# A minibinder and its interface with an ABC transporter domain-containing protein

Target sequence: MLKIVDLHVEVEGREILKGINLNVNDGEFHVIMGPNGSGKSTLALTIAGHPKYKVTRGRIIFNGKDITELTPDERARMGILLAFQVPPEIQGVKILDFLVQVLTEVKGVDIGDAYTIVSEKAEELWFRKEDLNRFINVGFSGGERKRLELLQALLIEPKLLLLDEPDSGVDVDSLSVISRKIEELHERGVSIILITHYGRIFGHIDKEKLKVHIMNEGRIVRSGGSELIELIEERGFKAIFGGEDNE

Starting sequence of the 93-residue minibinder: MSKALKELEKVVEEYKDRKSLKLLAKIIKTFYENIDKLSDEEVGDTYFTFQQFLGFMILRAEKDGDKELSELLKKVAKDLIKEFKEEAEKRKQ

The target site combines a strand around Leu82, helical surfaces around Asp73 and Glu105, and loops carrying His50, Pro87 and Gly92. The binder meets it with helices 2, 3 and 4. All structures and binding effects here are computed, not measured.

Each round modifies the baseline, the best design so far, and is compared with it. Residues belong to the binder unless introduced as the target's.

## Contacts around the site

Round 1 tests p.Arg18Asn + p.Lys26Arg + p.Glu42Asn + p.Phe56Ala. Arg18 forms a salt bridge with target Glu105, Lys26 hydrogen-bonds to the target Gly92 backbone, Glu42 grazes target Pro88, and Phe56 rests on target Val106 and Ile156. Predicted binding shows a loss relative to the baseline. The salt bridge, that hydrogen bond and most packing at position 56 disappear, and any of these could be responsible.

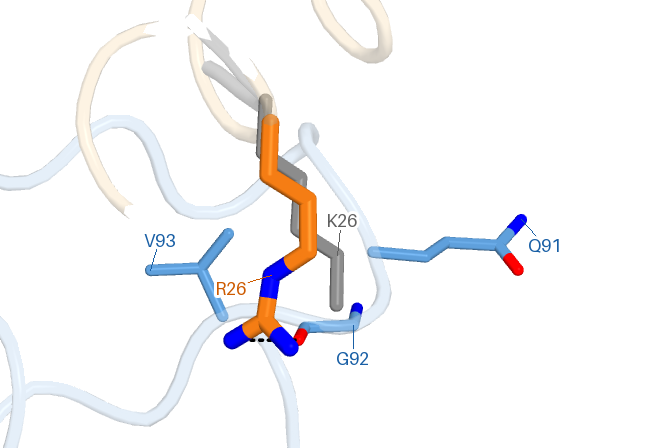
The p.Lys26Arg replacement near target Gln91, Gly92 and Val93, with the old side chain gray, the new one orange and target residues blue. Throughout, dashed lines are the polar contacts of just the one model drawn; a bond that most other predictions lack is treated as absent in the text.

Round 2 tests p.Leu38Ile + p.Glu42Leu + p.Phe48Tyr + p.Ala77Gln. Leu38 and, faintly, Glu42 touch target Pro88; Phe48 nestles among target Ala48, His50, Pro72 and Leu82; Ala77 meets target Asp73. The bottom line is poorer predicted binding. Ile38 and Tyr48 preserve the packing, and Gln77 adds hydrogen bonds to target Thr71 and Asp73, so the contacts leave the decline unexplained.

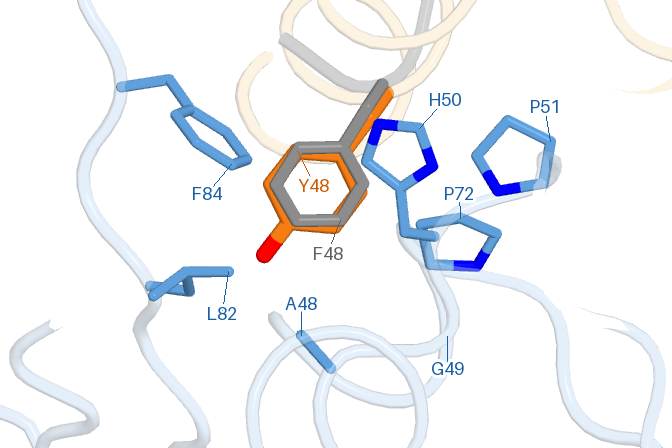
The p.Phe48Tyr replacement among target Ala48, His50, Pro72 and Leu82.

Round 3 tests p.Ser20Gln + p.Gly55Glu + p.Ile58Met + p.Ile81Asn. Ser20 hydrogen-bonds to target Gln101 and Glu105, Gly55 skims target Asp73, Ala76 and Arg77, Ile58 leans on target Arg77, and Ile81 on target Thr71. Predicted affinity decreases sharply. The complex can no longer be modelled reliably. One possible cause is glutamate crowding the space at position 55, close to an acidic target residue.

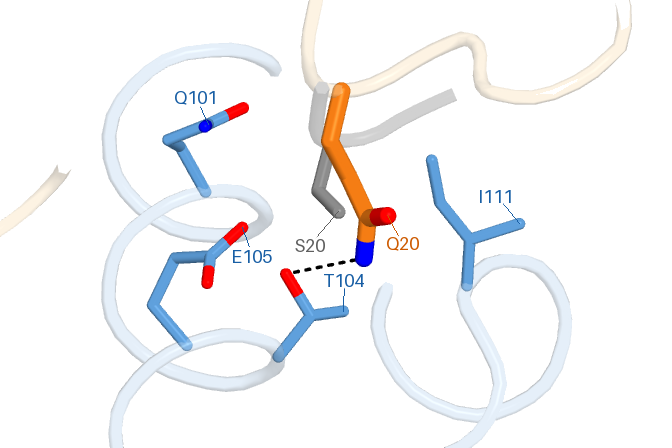
The p.Ser20Gln replacement near target Gln101, Thr104 and Glu105.

Round 4 tests p.Ile81Leu alone, at the helix 4 position touching target Thr71. The replacement is expected to strengthen the complex, and it enters the baseline. Leu81 reaches target Pro51 as well, while Arg60 gains a hydrogen bond to the target Glu105 backbone. Leucine branches farther from the main chain, which probably suits both the helix and this surface.

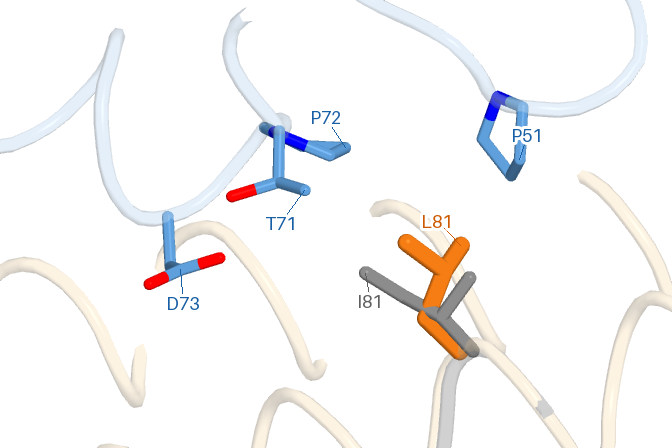
The p.Ile81Leu replacement beside target Pro51 and Thr71.

## Helix 2 and the aromatic side chains

Round 5 tests p.Leu23Glu + p.Phe48Met + p.Gly55Ser + p.Gln93Asn. Leu23 covers target Val93, Phe98 and Gln101, Phe48 fills its hollow by target His50, Gly55 skims target Ala76, and Gln93 makes no lasting contact. Predicted binding is on a par with the baseline, which is retained. Glu23 and Met48 cover less surface, and the hydrogen bonds to target His50 vanish. Ser55 settles against target Asp73, Ala76 and Arg77, perhaps compensating.

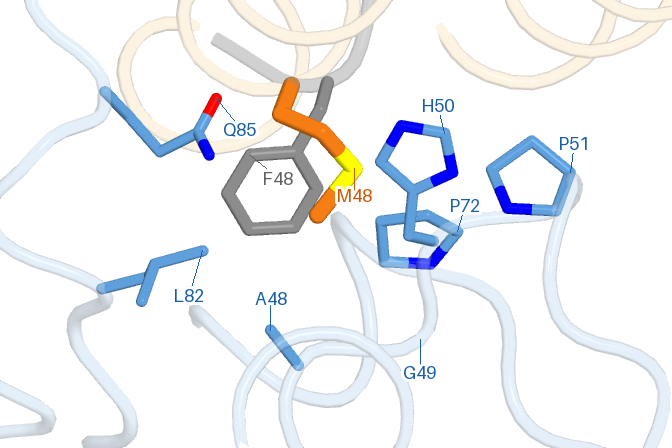
The p.Phe48Met replacement among target Ala48, His50 and Pro72.

Round 6 tests p.Leu23Ile + p.Phe56Thr + p.Phe84Leu + p.Lys92Pro. Leu23 contacts target Val93 and Phe98, Phe56 target Val106 and Ile156, and Phe84 target Pro51 and Lys52; Lys92 lies off the interface. The prediction is poorer binding. Ile23 trades target Val93 for Asp97, Leu84 keeps only target Pro51, and Thr56 scarcely reaches the target. As in round 1, a small residue at 56 may leave hydrophobic surface uncovered, though proline could also disturb helix 4.

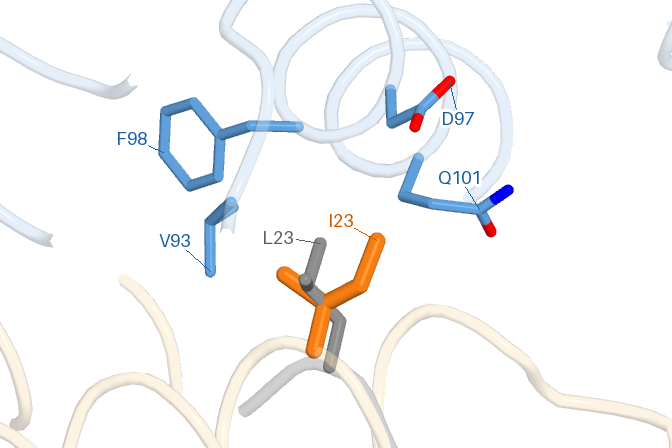
The p.Leu23Ile replacement near target Val93, Asp97 and Phe98.

Round 7 tests p.Ser20Gly + p.Phe53Met + p.Phe84Tyr + p.Lys92Phe. Ser20 bonds to target Gln101 and Glu105, Phe53 lies against target Gln101 and Val102, Phe84 against target Pro51 and Lys52, and Lys92 has no partner. Predicted affinity is maintained, and nothing is carried forward. Gly20 bonds to both partners through its backbone, Met53 shifts to target Phe98, and Tyr84 holds target Pro51. The serine side chain thus seems dispensable here.

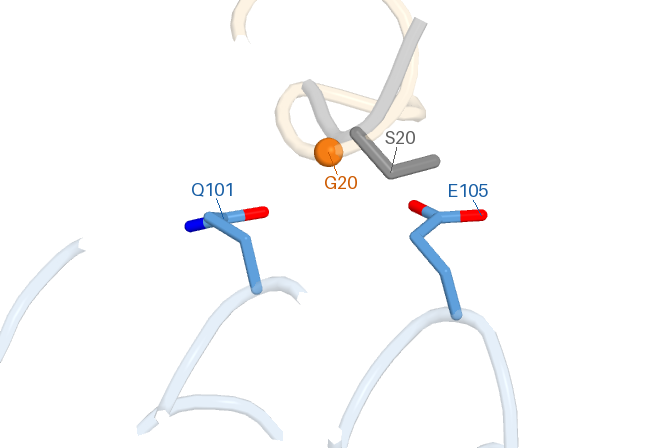
The p.Ser20Gly replacement beside target Gln101 and Glu105.

Round 8 tests p.Lys26Arg + p.Thr30Ile + p.Phe50His + p.Leu59Ile. Lys26 bonds to the target Gly92 backbone, Thr30 touches target Ile90, Phe50 brushes target Pro87, and Leu59 meets target Arg77. The set is expected to weaken the complex. Both isoleucines keep their partners, but His50 has none, and packing on target Pro87 and Pro88 recedes. Arg26 again misses the hydrogen bond, suggesting that lysine fits this loop better.

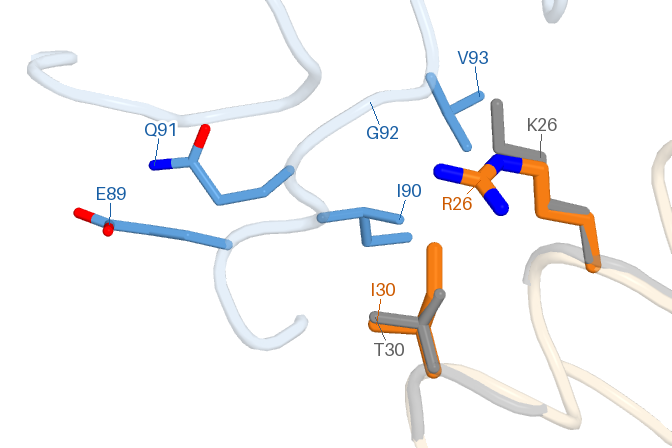
The p.Lys26Arg and p.Thr30Ile replacements along target Glu89 to Val93.

## Helices 3 and 4

Round 9 tests p.Asp45Asn + p.Phe50Tyr + p.Phe53Tyr + p.Lys63Leu. Asp45 hydrogen-bonds to target His50 and Phe53 contacts target Gln101 and Val102, while Phe50 and Lys63 graze target Pro87 and Val106, respectively. The computed result is parity, leaving the baseline in place. Asn45 bonds to target Gln85 instead, and Tyr53 meets target Phe98 and bonds to target Gln152. These gains may offset packing lost from Ile27 and Thr30.

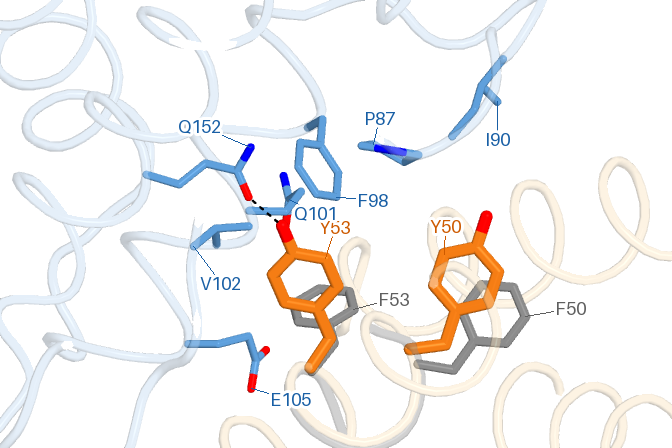
The p.Phe53Tyr and p.Phe50Tyr replacements near target Ile90, Phe98 and Gln152.

Round 10 tests p.Phe56Leu alone, over target Val106 and Ile156. Predicted binding is essentially unaffected, and the baseline stands. Leucine keeps both partners, which alanine and threonine do not, so the position appears to need hydrophobic reach more than an aromatic ring.

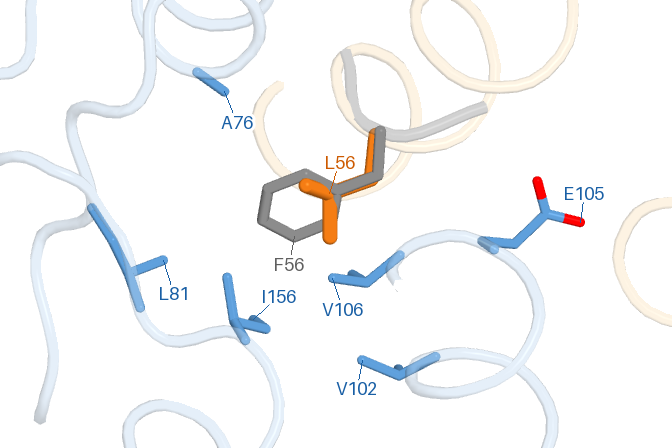
The p.Phe56Leu replacement facing target Val106 and Ile156.

Round 11 tests p.Gln51Asn + p.Phe56Leu + p.Glu83Asp + p.Phe84Tyr. Gln51 touches target Pro72, Phe56 target Val106 and Ile156, and Phe84 target Pro51 and Lys52; Glu83 has no stable partner. Predicted affinity increases, and all four replacements join the baseline. Leu56 retains target Ile156 and Tyr84 target Pro51, while the shorter Asn51 hydrogen-bonds to both the backbone and side chain of target Asp73. Those bonds are a plausible explanation, although Asn51 is not tested alone.

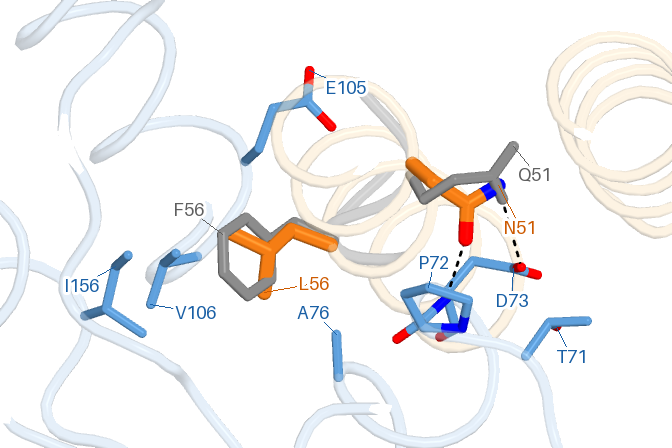
The p.Phe56Leu and p.Gln51Asn replacements with target Pro72, Asp73 and Ile156.

Round 12 tests p.Phe50Ile + p.Gln52Met + p.Met57His + p.Tyr84Phe. Phe50 now rests on target Pro87, Gln52 hydrogen-bonds to the target Leu82 backbone, Met57 touches target Glu105, and Tyr84 target Pro51. The set is expected to weaken the complex greatly. Ile50 loses contact, and Arg60 loses its bonds to the target backbone. Met52 lies against target Ala76 and Leu81 but cannot replace the amide's hydrogen bond, possibly leaving the strand's polar backbone unsatisfied.

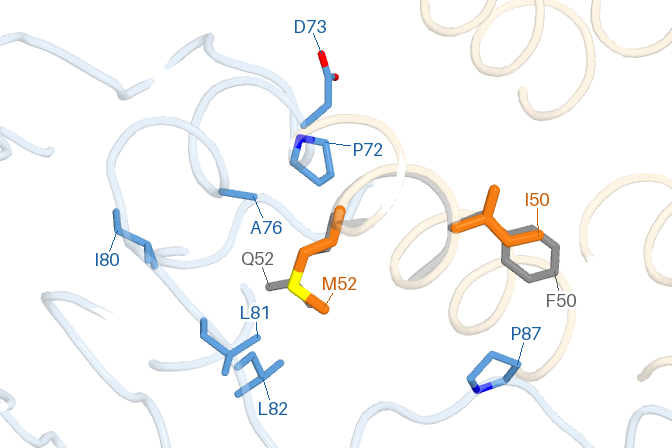
The p.Gln52Met and p.Phe50Ile replacements near target Leu81, Leu82 and Pro87.

Round 13 tests p.Leu81Lys alone, where leucine contacts target Thr71. Predicted binding falls below the baseline. Lysine touches the same residue, so the contacts offer no explanation, although partly burying a charge could be costly.

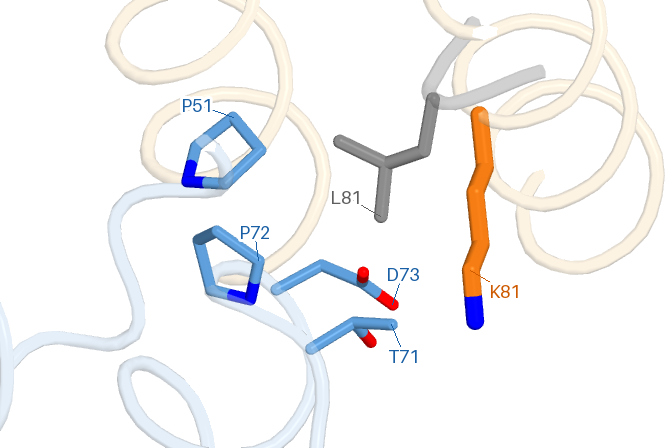
The p.Leu81Lys replacement beside target Pro51 and Thr71.

Round 14 tests p.Tyr84Phe alone, against target Pro51. The bottom line is unchanged predicted binding, and Tyr84 stays. Either ring meets the proline, so the hydroxyl appears unimportant and this position is unlikely to explain round 11 or 12.

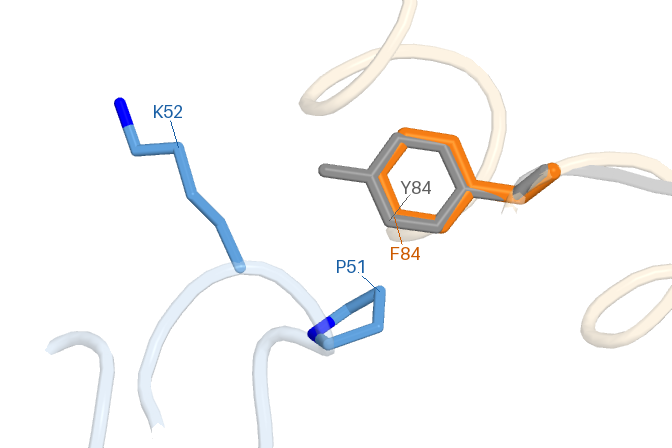
The p.Tyr84Phe replacement beside target Pro51 and Lys52.

## The target's strand, loops and Gln101 surface

Round 15 tests p.Ser20Glu + p.Leu23His + p.Thr46Leu + p.Gln52Leu. Ser20 bonds to target Gln101 and Glu105, Leu23 covers target Val93 and Phe98, Thr46 touches target Pro87, and Gln52 bonds to the target Leu82 backbone. Predicted affinity decreases steeply. Leu46 adds target Pro88, but His23 loses its packing and Glu20 brings a like charge to target Glu105. Leu52 forfeits the strand hydrogen bond, and Arg60 loses its backbone bonds; these losses echo round 12 and may be a shared cause.

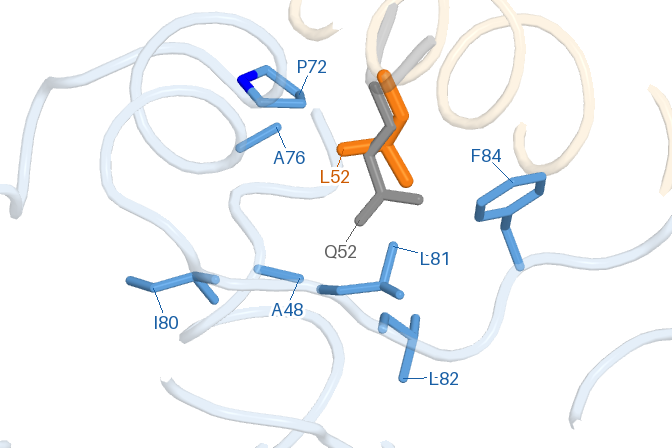
The p.Gln52Leu replacement near target Leu81, Leu82 and Phe84.

Round 16 tests p.Lys19Ala alone, where lysine only brushes target Gln101. The complex is expected to remain about as strong, and Lys19 stays. Alanine makes the same marginal contact, suggesting that this side chain contributes little.

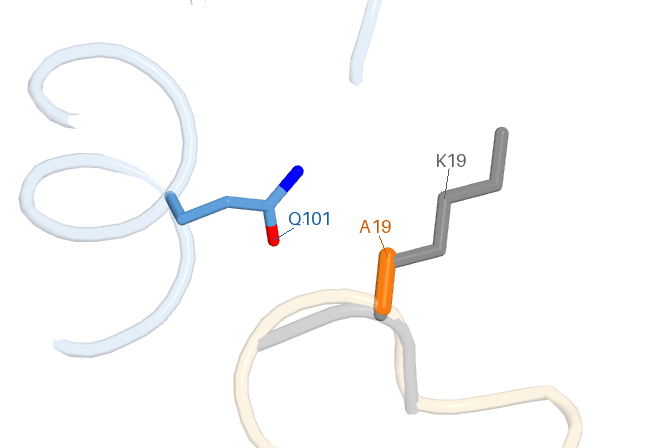
The p.Lys19Ala replacement near target Gln101.

Round 17 tests p.Thr46Arg alone, against target Pro87. The prediction is parity with the baseline, so Thr46 remains. Arg46 moves to target Pro88 and forms a salt bridge with target Glu89, while Leu38 loses target Pro88. The new charge pair may merely repay the lost packing.

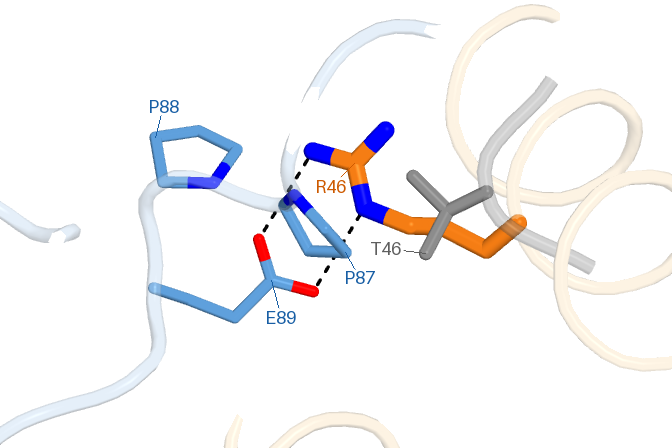
The p.Thr46Arg replacement beside target Pro87, Pro88 and Glu89.

Round 18 tests p.Thr30Lys + p.Asn51Gln + p.Gln52Arg + p.Asp64Glu. Thr30 touches target Ile90, Asn51 bonds to target Asp73, Gln52 bonds to the target Leu82 backbone, and Asp64 has no partner. Poorer binding is predicted. Lys30 turns to target Gln91, and Gln51 loses the hydrogen bonds to target Asp73. Arg52 preserves the strand bond and adds one to target Gln152, which may be why the decline is milder than in rounds 12 and 15.

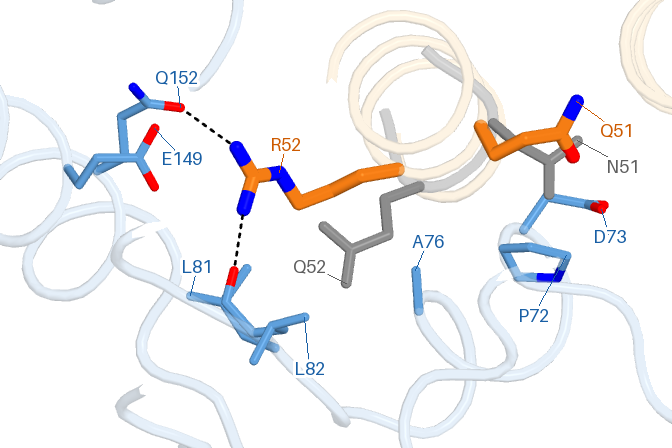
The p.Gln52Arg and p.Asn51Gln replacements near target Asp73, Leu82 and Gln152.

## The whole interface

The best design comes from round 11 and carries p.Gln51Asn + p.Phe56Leu + p.Ile81Leu + p.Glu83Asp + p.Phe84Tyr. It is predicted to bind better than the starting design, with a confidently modelled interface.

Its sequence is: MSKALKELEKVVEEYKDRKSLKLLAKIIKTFYENIDKLSDEEVGDTYFTFNQFLGLMILRAEKDGDKELSELLKKVAKDLLKDYKEEAEKRKQ

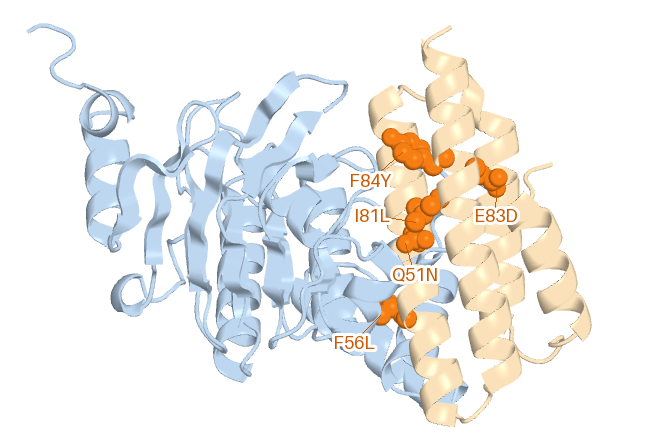
The final complex, with the target pale blue, the binder pale orange and side chains that differ from the start as orange spheres.

The predictions favor a helix 3 that combines precise hydrogen bonds with hydrophobic packing: Asn51 at target Asp73, Gln52 at the target Leu82 backbone, Phe48 beside target His50, and leucine or phenylalanine at 56 over target Ile156. On helix 4 they favor Leu81 over isoleucine or lysine, and accept either phenylalanine or tyrosine at 84. Helix 2 contributes Lys26 at the target Gly92 backbone and aliphatic packing from positions 23 and 27, while Arg18 and Arg60 engage target Glu105. Positions 19 and 46 appear to allow some freedom.

The features to avoid, inferred mostly from combined replacements, are a nonpolar residue at 52, a small one at 56, arginine at 26, and anything larger than serine at 20 or 55.